A leucine on a surface helix of the DUF1064 domain-containing protein from Bacillaceae offers a greasy foothold among charged neighbours. Our starting design, a three-helix minibinder of 64 residues, gathers its own hydrophobic side chains around it.

Target: MARKWKARKRVWNGRVYDSKAEADYHKLLSVDPAVQSVQVQPEFEVIPAYTVICYRCEGTGRNISKKTGRAIQCSLCSGKGSKTKAGAKYTADFLVTYKNGWTEIVDIKGGPASRDFSLRRKLLERQLGTEVVVMEYTNGAWKRKR

Starting binder: MTLVERMEFMNDRAAKGFGGFKEGREKYQRIMSRFLNIETEEDQKLFLRDMDEFDKLYEKYEKQ

Predicted structure:
């Protein structure tokens, strides 16, 4: 895989990073005695892989051969009658575990987020029941936005 | 209280000005300089010490 912050990462996540801001935040977490662990670039499954009815055979797993007129295995789904679709993931900047057991998922605001990334964040928040922490780094100062 | 929360509080005070908390501005400037220049374990200890001192000075000021 190419470097995680290059053009593919931006498209995958829909975000532009301020690498200095991310580095400084990680530095702050690394010196915080209340922090037990930090995971960088954690991935969360927000839509698991799912199945849909195979449109070719309409769920039967079989088609009628135009050549012979006999029922044959549907080649599109290999007789399964369904197809598996890829899900969707959300990648945050950090997953922080504190020594008291509290955890936070943190994104560093570096610039405009795509609508796709914002939607995936909403999916994750709904799934977890907690907000993703969004931190802004402006003029050497941190500010929690969410 | 996490270090992130403590720093956010301190930064918010800095943005609003320190007013009668005269020691706050100088301590804040030192803390931010140390943070940017942390390289060694000793640097980390000094940074944390200054953060603790800021909190104590603010607590005293607030109670006056």
């Amino acid at each position: 895989m190419a470097r995680k912050w290059k053009a593919r990462k931006r498209v995958w996540n829909g975000r532009v990073y301020d690498s200095k801001a991310e580095a400084d935040y990680h530095k702050l977490l690394s010196v915080d005695p209340a922090v037990q662990s930090v995971q960088v670039q954690p991935e969360f499954e927000v839509i698991p892989a799912y199945t849909v009815i195979c449109y070719r055979c309409e769920g039967t797993g079989r088609n009628i051969s135009k050549k012979t007129g006999r029922a044959i295995q549907c080649s599109l789904c290999s007789g399964k009658g369904s197809k598996t679709k890829a899900g969707a993931k959300y990648t945050a900047d950090f997953l922080v575990t504190y020594k008291n057991g509290w955890t936070e998922i943190v994104d560093i605001k570096g610039g405009p987020a795509s609508r796709d990334f914002s939607l995936r964040r909403k999916l994750l928040e709904r799934q977890l029941g907690t907000e993703v922490v969004v931190m802004e780094y402006t003029n050497g100062a941190w500010k929690r936005k969410r | 209280m996490t270090l992130v929360e403590r720093m956010e509080f301190m930064n918010d005070r800095a943005a609003k000005g320190f007013g009668g908390f005269k020691e706050g501005r100088e301590k804040y400037q030192r803390i931010m300089s140390r943070f940017l220049n942390i390289e060694t374990e000793e640097d980390q200890k000094l940074f944390l010490r200054d953060m603790d001192e800021f909190d104590k000075l603010y607590e005293k000021y607030e109670k006056q």

That leucine is target L28, with K27, V31 and D32 close by and a strand carrying W142 alongside. Every structure and effect here is computed by structure prediction, not measured. Each step is compared with the baseline, the best design so far, and its substitutions are kept only if they improve on it.

## Step 1: Position 15

We begin with A to R at position 15, a first-helix alanine with no steady target contact. With arginine in place, predicted binding falls. The variant cannot be placed reliably, so contacts don't explain the loss.

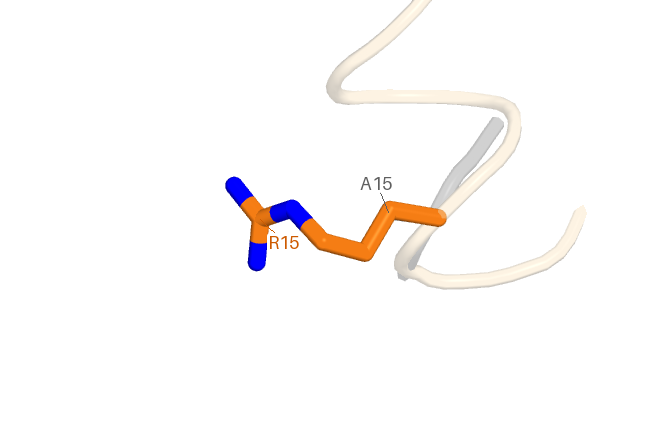
A to R at position 15, with the old side chain gray and the new one orange; target residues, blue in other close-ups, are too distant to appear. In every panel, a dashed line is a polar contact in that particular model; a bond that most other predictions lack is treated as absent in the text.

## Step 2: Positions 11 and 28

This step pairs N to D at position 11 with Y to E at position 28. Binder N11 rests on target A141, which Y28 grazes from the second helix. Under this variant, interaction is predicted to be strongly disfavoured. No clear binding arrangement emerges. New negative charges near a nonpolar side chain may be costly, though neither substitution can be singled out.

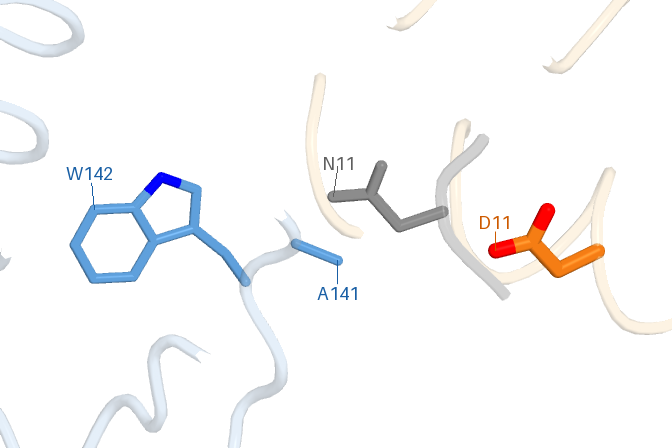
N to D at position 11, laid onto the baseline pose beside target A141 and W142.

## Step 3: Position 28

Y to W at position 28 enlarges the ring that brushes target A141. The substitution seems to diminish predicted affinity. The pose is uncertain, but tryptophan may be too bulky here, or tyrosine's hydroxyl may be missed.

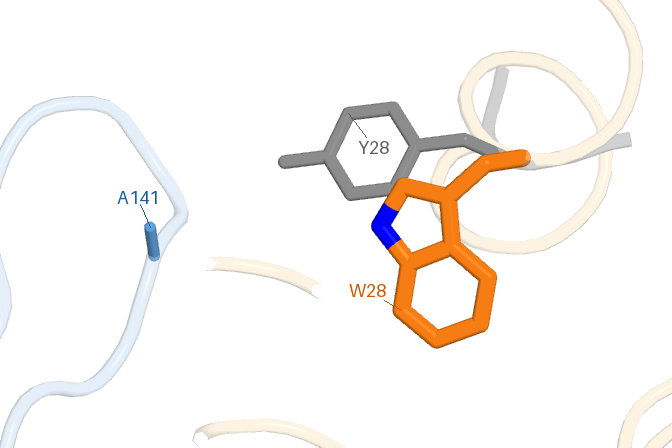
Y to W at position 28, laid onto the baseline pose near target A141.

## Step 4: Position 7

M to K at position 7 replaces a first-helix side chain in light contact with target L28 and W142. Assuming the binder acquires it, the complex is expected to be far less stable. There is no dependable pose. Lysine probably brings a charge into a greasy niche, where it would lose water without gaining a partner.

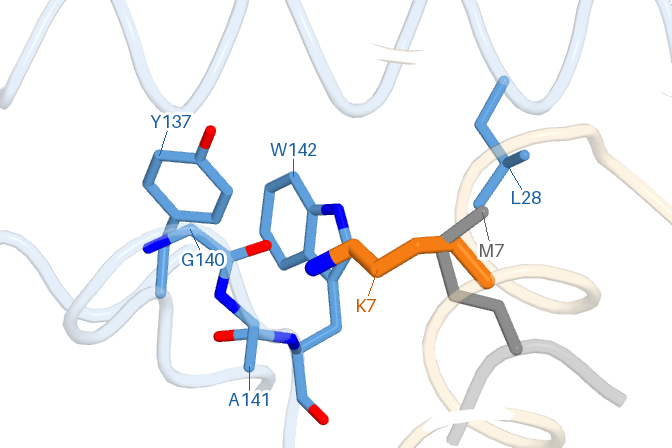
M to K at position 7, laid onto the baseline pose near target L28, Y137 and W142.

## Step 5: Tyrosine at 8

Next is E to Y at position 8, where the first-helix glutamate hydrogen-bonds to the backbone of target R144. With tyrosine in place, predicted binding stays about level. The ring lies against target K143 instead, apparently an even trade, and the baseline is unchanged.

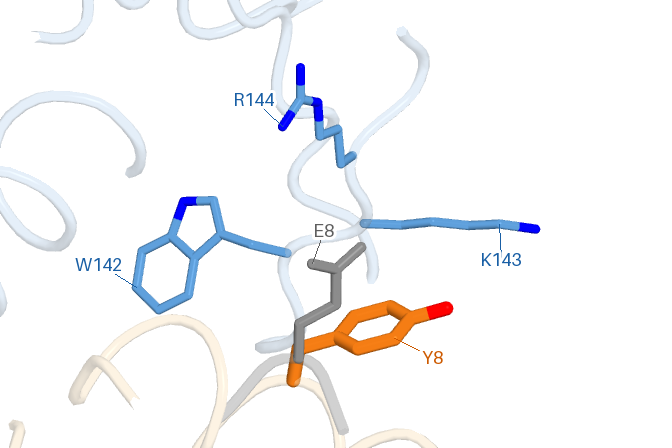
E to Y at position 8, with target W142, K143 and R144.

## Step 6: Methionine at 8

E to M at position 8 gives up the same hydrogen bond to target R144. Under this variant, the modelled interaction is favoured, and M8 joins the baseline.

Methionine settles against target W142 and K143. Its flexible, nonpolar chain may fit the tryptophan better than charged glutamate or rigid tyrosine does. Elsewhere, binder Y28 gains a hydrogen bond to the backbone of target G140 and binder M32 meets target Y137, while binder L48 leaves target P33.

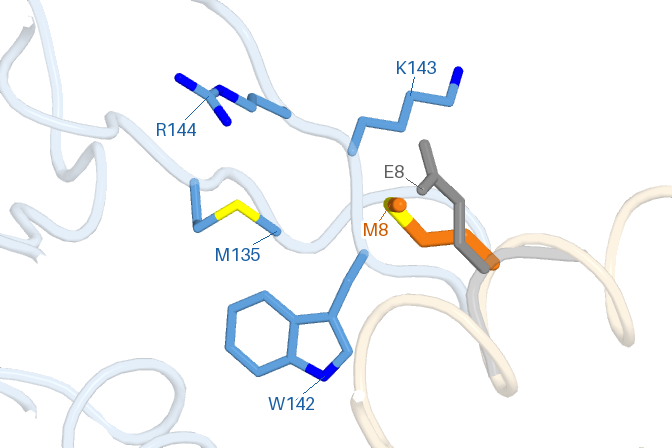
E to M at position 8, the old binder laid onto the new pose, with target M135, W142, K143 and R144.

## Step 7: Position 38

I to Y at position 38 alters a loop residue that only skims target K27. It seems to diminish predicted affinity sharply. The binder's placement becomes unclear; perhaps the loop has no room for a ring so near the target helix.

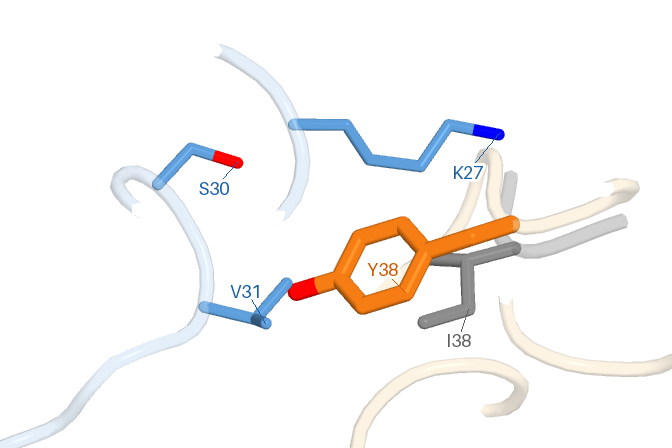
I to Y at position 38, laid onto the baseline pose beside target K27, S30 and V31.

## Step 8: Positions 11, 36 and 48

Here come N to L at position 11, L to G at position 36 and L to A at position 48, one per helix. Binder N11 touches target A141, the L36 backbone hydrogen-bonds to target K27, and L48 grazes target V31. With all three, the complex is expected to be much less stable. No trustworthy pose results. Glycine could fray the second helix, but the effects cannot be separated.

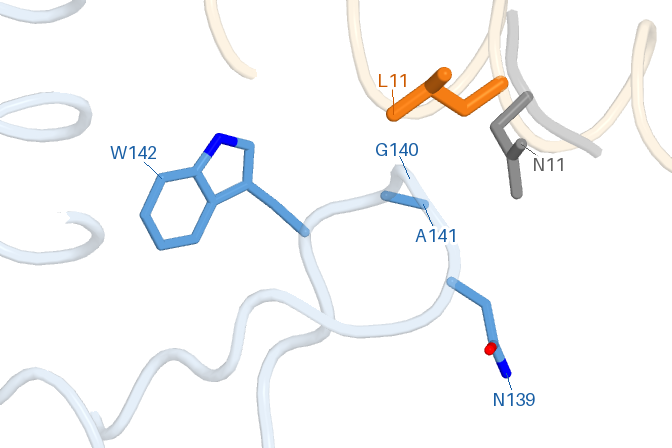
N to L at position 11, laid onto the baseline pose near target N139 through W142.

## Step 9: Position 44

Q to A at position 44 trims a third-helix residue that leans on target V31. With alanine in place, predicted binding rises, and A44 is carried forward.

Alanine keeps target V31 and adds target W5. Binder L48 regains target P33, while binder M8 and M32 lose target K143 and Y137, respectively. A small, helix-friendly methyl group plausibly suits this nonpolar spot better than a long amide.

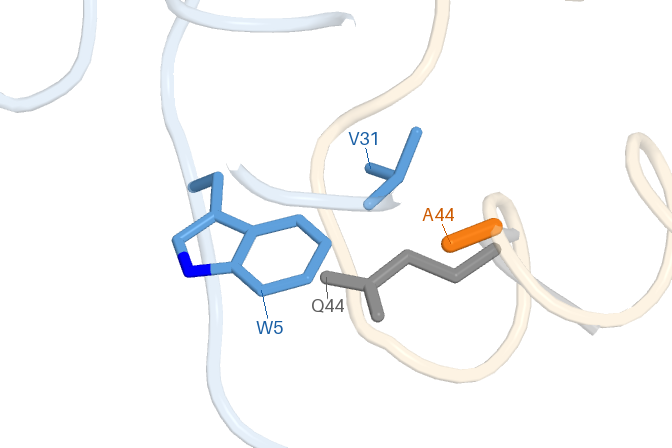
Q to A at position 44, with target W5 and V31.

## Step 10: Positions 3 and 48

L to F at position 3 comes with L to K at position 48. Binder L3, in the first helix, nestles against target L28, V31 and D32, its backbone hydrogen-bonding to the aspartate; binder L48 touches target P33. Under this variant, interaction is predicted to be heavily disfavoured. The new contacts are unresolved. Crowding by the ring, the added charge, or both could be responsible.

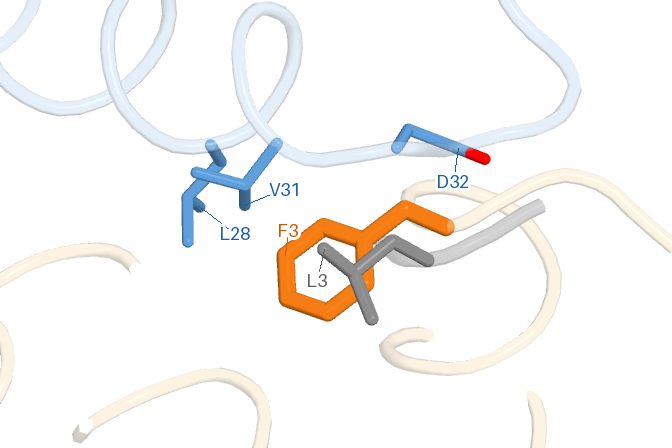
L to F at position 3, with target L28, V31 and D32.

## Step 11: Position 35

F to L at position 35 removes a second-helix ring that covers target D24, K27 and L28. The backbone here also hydrogen-bonds to that lysine. The substitution seems to diminish computed affinity greatly. No firm pose is found, and in this baseline leucine may leave too much of the patch unfilled.

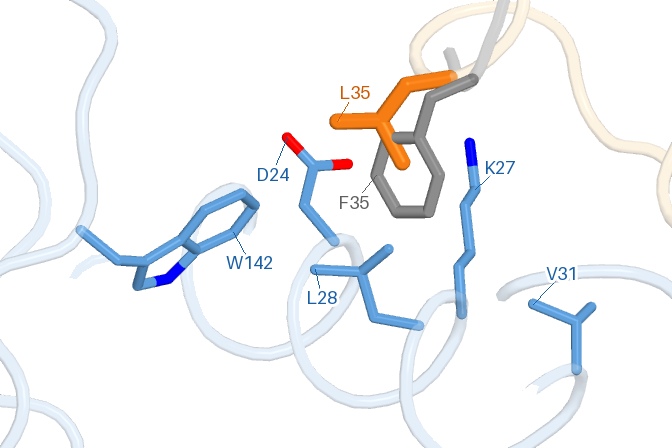
F to L at position 35, with target D24, K27, L28, V31 and W142.

## Step 12: Positions 3, 36 and 55

This step combines L to V at position 3, L to D at position 36 and D to E at position 55. Binder L3 sits on target L28, V31 and D32, the L36 backbone bonds to target K27, and third-helix D55 has no lasting partner. Assuming the binder acquires all three, the modelled complex is more stable, and this becomes the baseline.

Binder V3 retains only target D32, backbone hydrogen bond included. D36 forms a salt bridge with target K20, despite lying near the like-charged target D24, and E55 stays out of steady contact. Binder F47 picks up target V31 as binder L48 loses target P33. The salt bridge is a tempting explanation, but it is not tested alone.

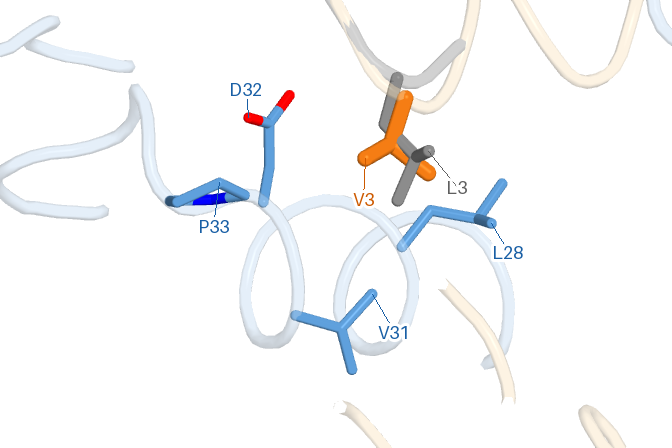
L to V at position 3, with target L28, V31, D32 and P33.

## Step 13: Positions 3 and 4

V to A at position 3 and V to L at position 4 change neighbouring valines, the first touching target D32 and the second target Y25 and L28. With both in place, predicted binding falls steeply.

Binder A3 still holds target D32, L4 keeps target Y25 but swaps L28 for M135, and binder F47 gains target L28. The fit around that leucine may be poorer, though these modest shifts hardly explain so large a drop.

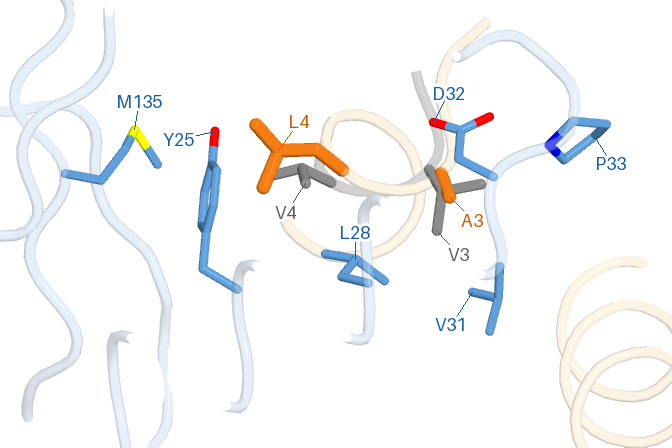
V to L at position 4 and V to A at position 3, with target Y25, L28, D32 and M135.

## Step 14: Position 36

D to Q at position 36 neutralises the charge lying near target K20 and D24. Under this variant, the predicted interaction is essentially unaffected, so D36 stays. Glutamine hydrogen-bonds to target K20, and its backbone to target K27. Those bonds, plus relief from repulsion, may offset the lost salt bridge.

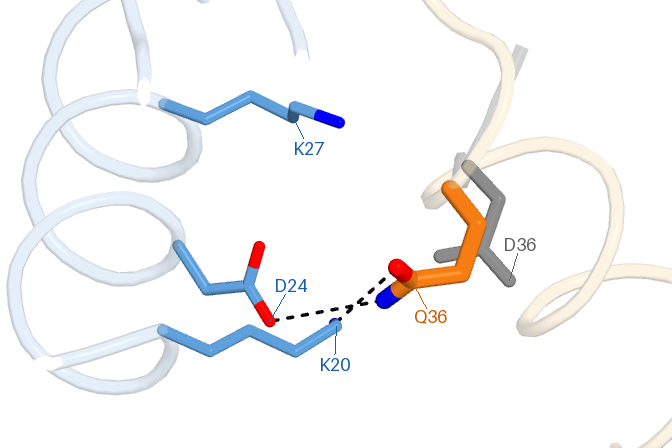
D to Q at position 36, with target K20, D24 and K27.

## Step 15: Position 11

N to Y at position 11 puts a ring where asparagine meets target A141. It seems to leave predicted affinity intact, and the baseline stands. Tyrosine spreads over target G140 and A141, suggesting that extra coverage alone adds little here.

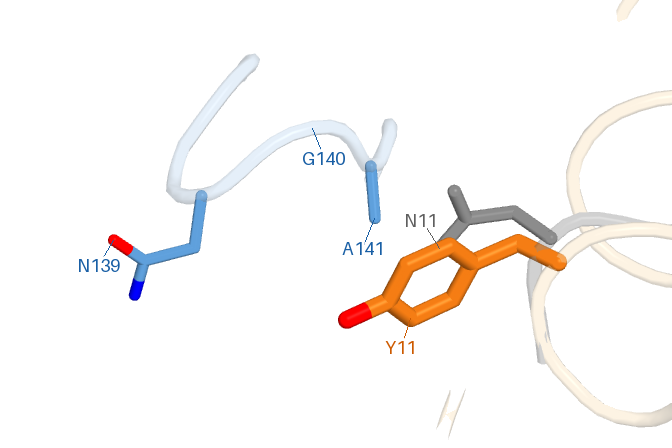
N to Y at position 11, with target N139, G140 and A141.

## Step 16: Positions 3, 8 and 47

The substitutions are V to N at position 3, M to Y at position 8 and F to W at position 47. Binder V3 holds target D32, M8 lies on target W142 and K143, and third-helix F47 touches target V31. Should the binder acquire them, the complex is expected to be far less stable. Its geometry is uncertain. Added polarity or bulk could each disturb the hydrophobic face.

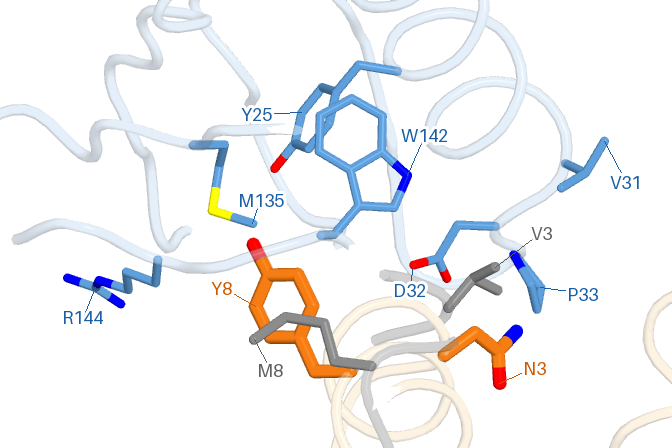
M to Y at position 8 and V to N at position 3, laid onto the baseline pose near target V31, D32, M135 and W142.

## Step 17: Positions 11 and 35

N to Q at position 11 accompanies F to L at position 35. Binder N11 contacts target A141, and F35 spans target D24, K27 and L28. With both in place, predicted binding rises, and both are kept.

Binder Q11 touches target A141 and W142 and hydrogen-bonds to the tryptophan's backbone, while L35 preserves the phenylalanine's contacts. Binder V3 gains target L28 and V31, and the binder's I38 backbone bonds to target W12. Glutamine's extra reach may be what helps. Leucine at 35 fares badly in step 11, so its effect likely depends on context, whether Q11 or the substitutions from step 12.

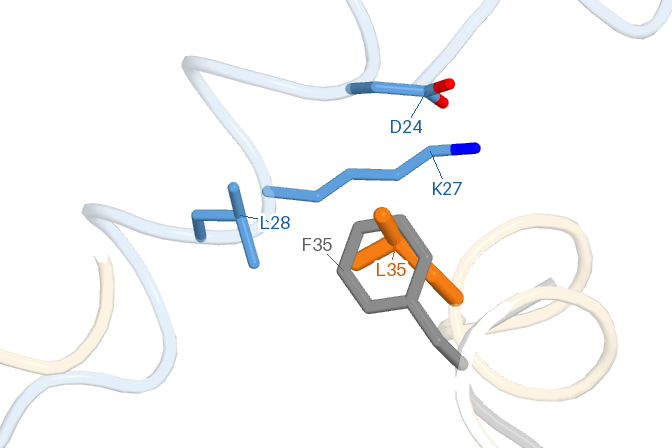
F to L at position 35, with target D24, K27 and L28.

## What this target wants

The best design comes from step 17 and is predicted to bind far better than the start. It carries V3, M8, Q11, L35, D36, A44 and E55.

Final binder: MTVVERMMFMQDRAAKGFGGFKEGREKYQRIMSRLDNIETEEDAKLFLRDMDEFEKLYEKYEKQ

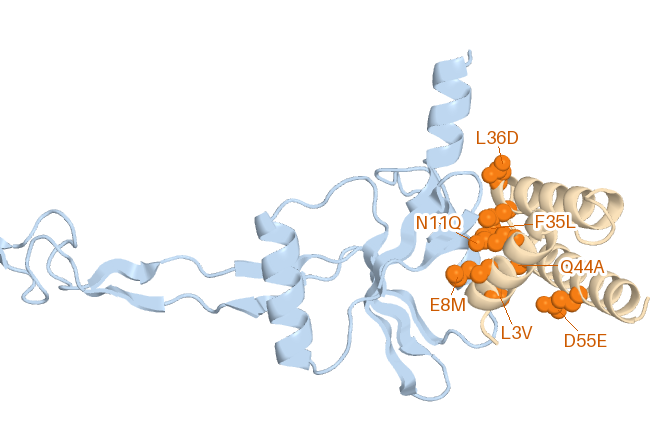
The final complex, with the target pale blue, the binder pale orange and side chains that differ from the start as orange spheres.

The predictions favour a closely fitted hydrophobic face over target L28 and V31: valines at binder positions 3 and 4, methionine at 7, isoleucine at 38, a small alanine at 44 and phenylalanine at 47. Position 35 takes phenylalanine or, in a suitable context, leucine. At target W142, they favour flexible methionine at binder position 8 and an amide at 11 long enough to reach the strand's backbone. Position 36 suits a polar partner for target K20, with aspartate and glutamine about equal.

The predictions argue against lysine at binder position 7, arginine at 15, tryptophan at 28 and tyrosine at 38, even though the residues they replace make little or no contact. Bigger side chains at 4 and 47, and alanine, asparagine or phenylalanine at 3, also look risky, but that evidence comes only from combined substitutions.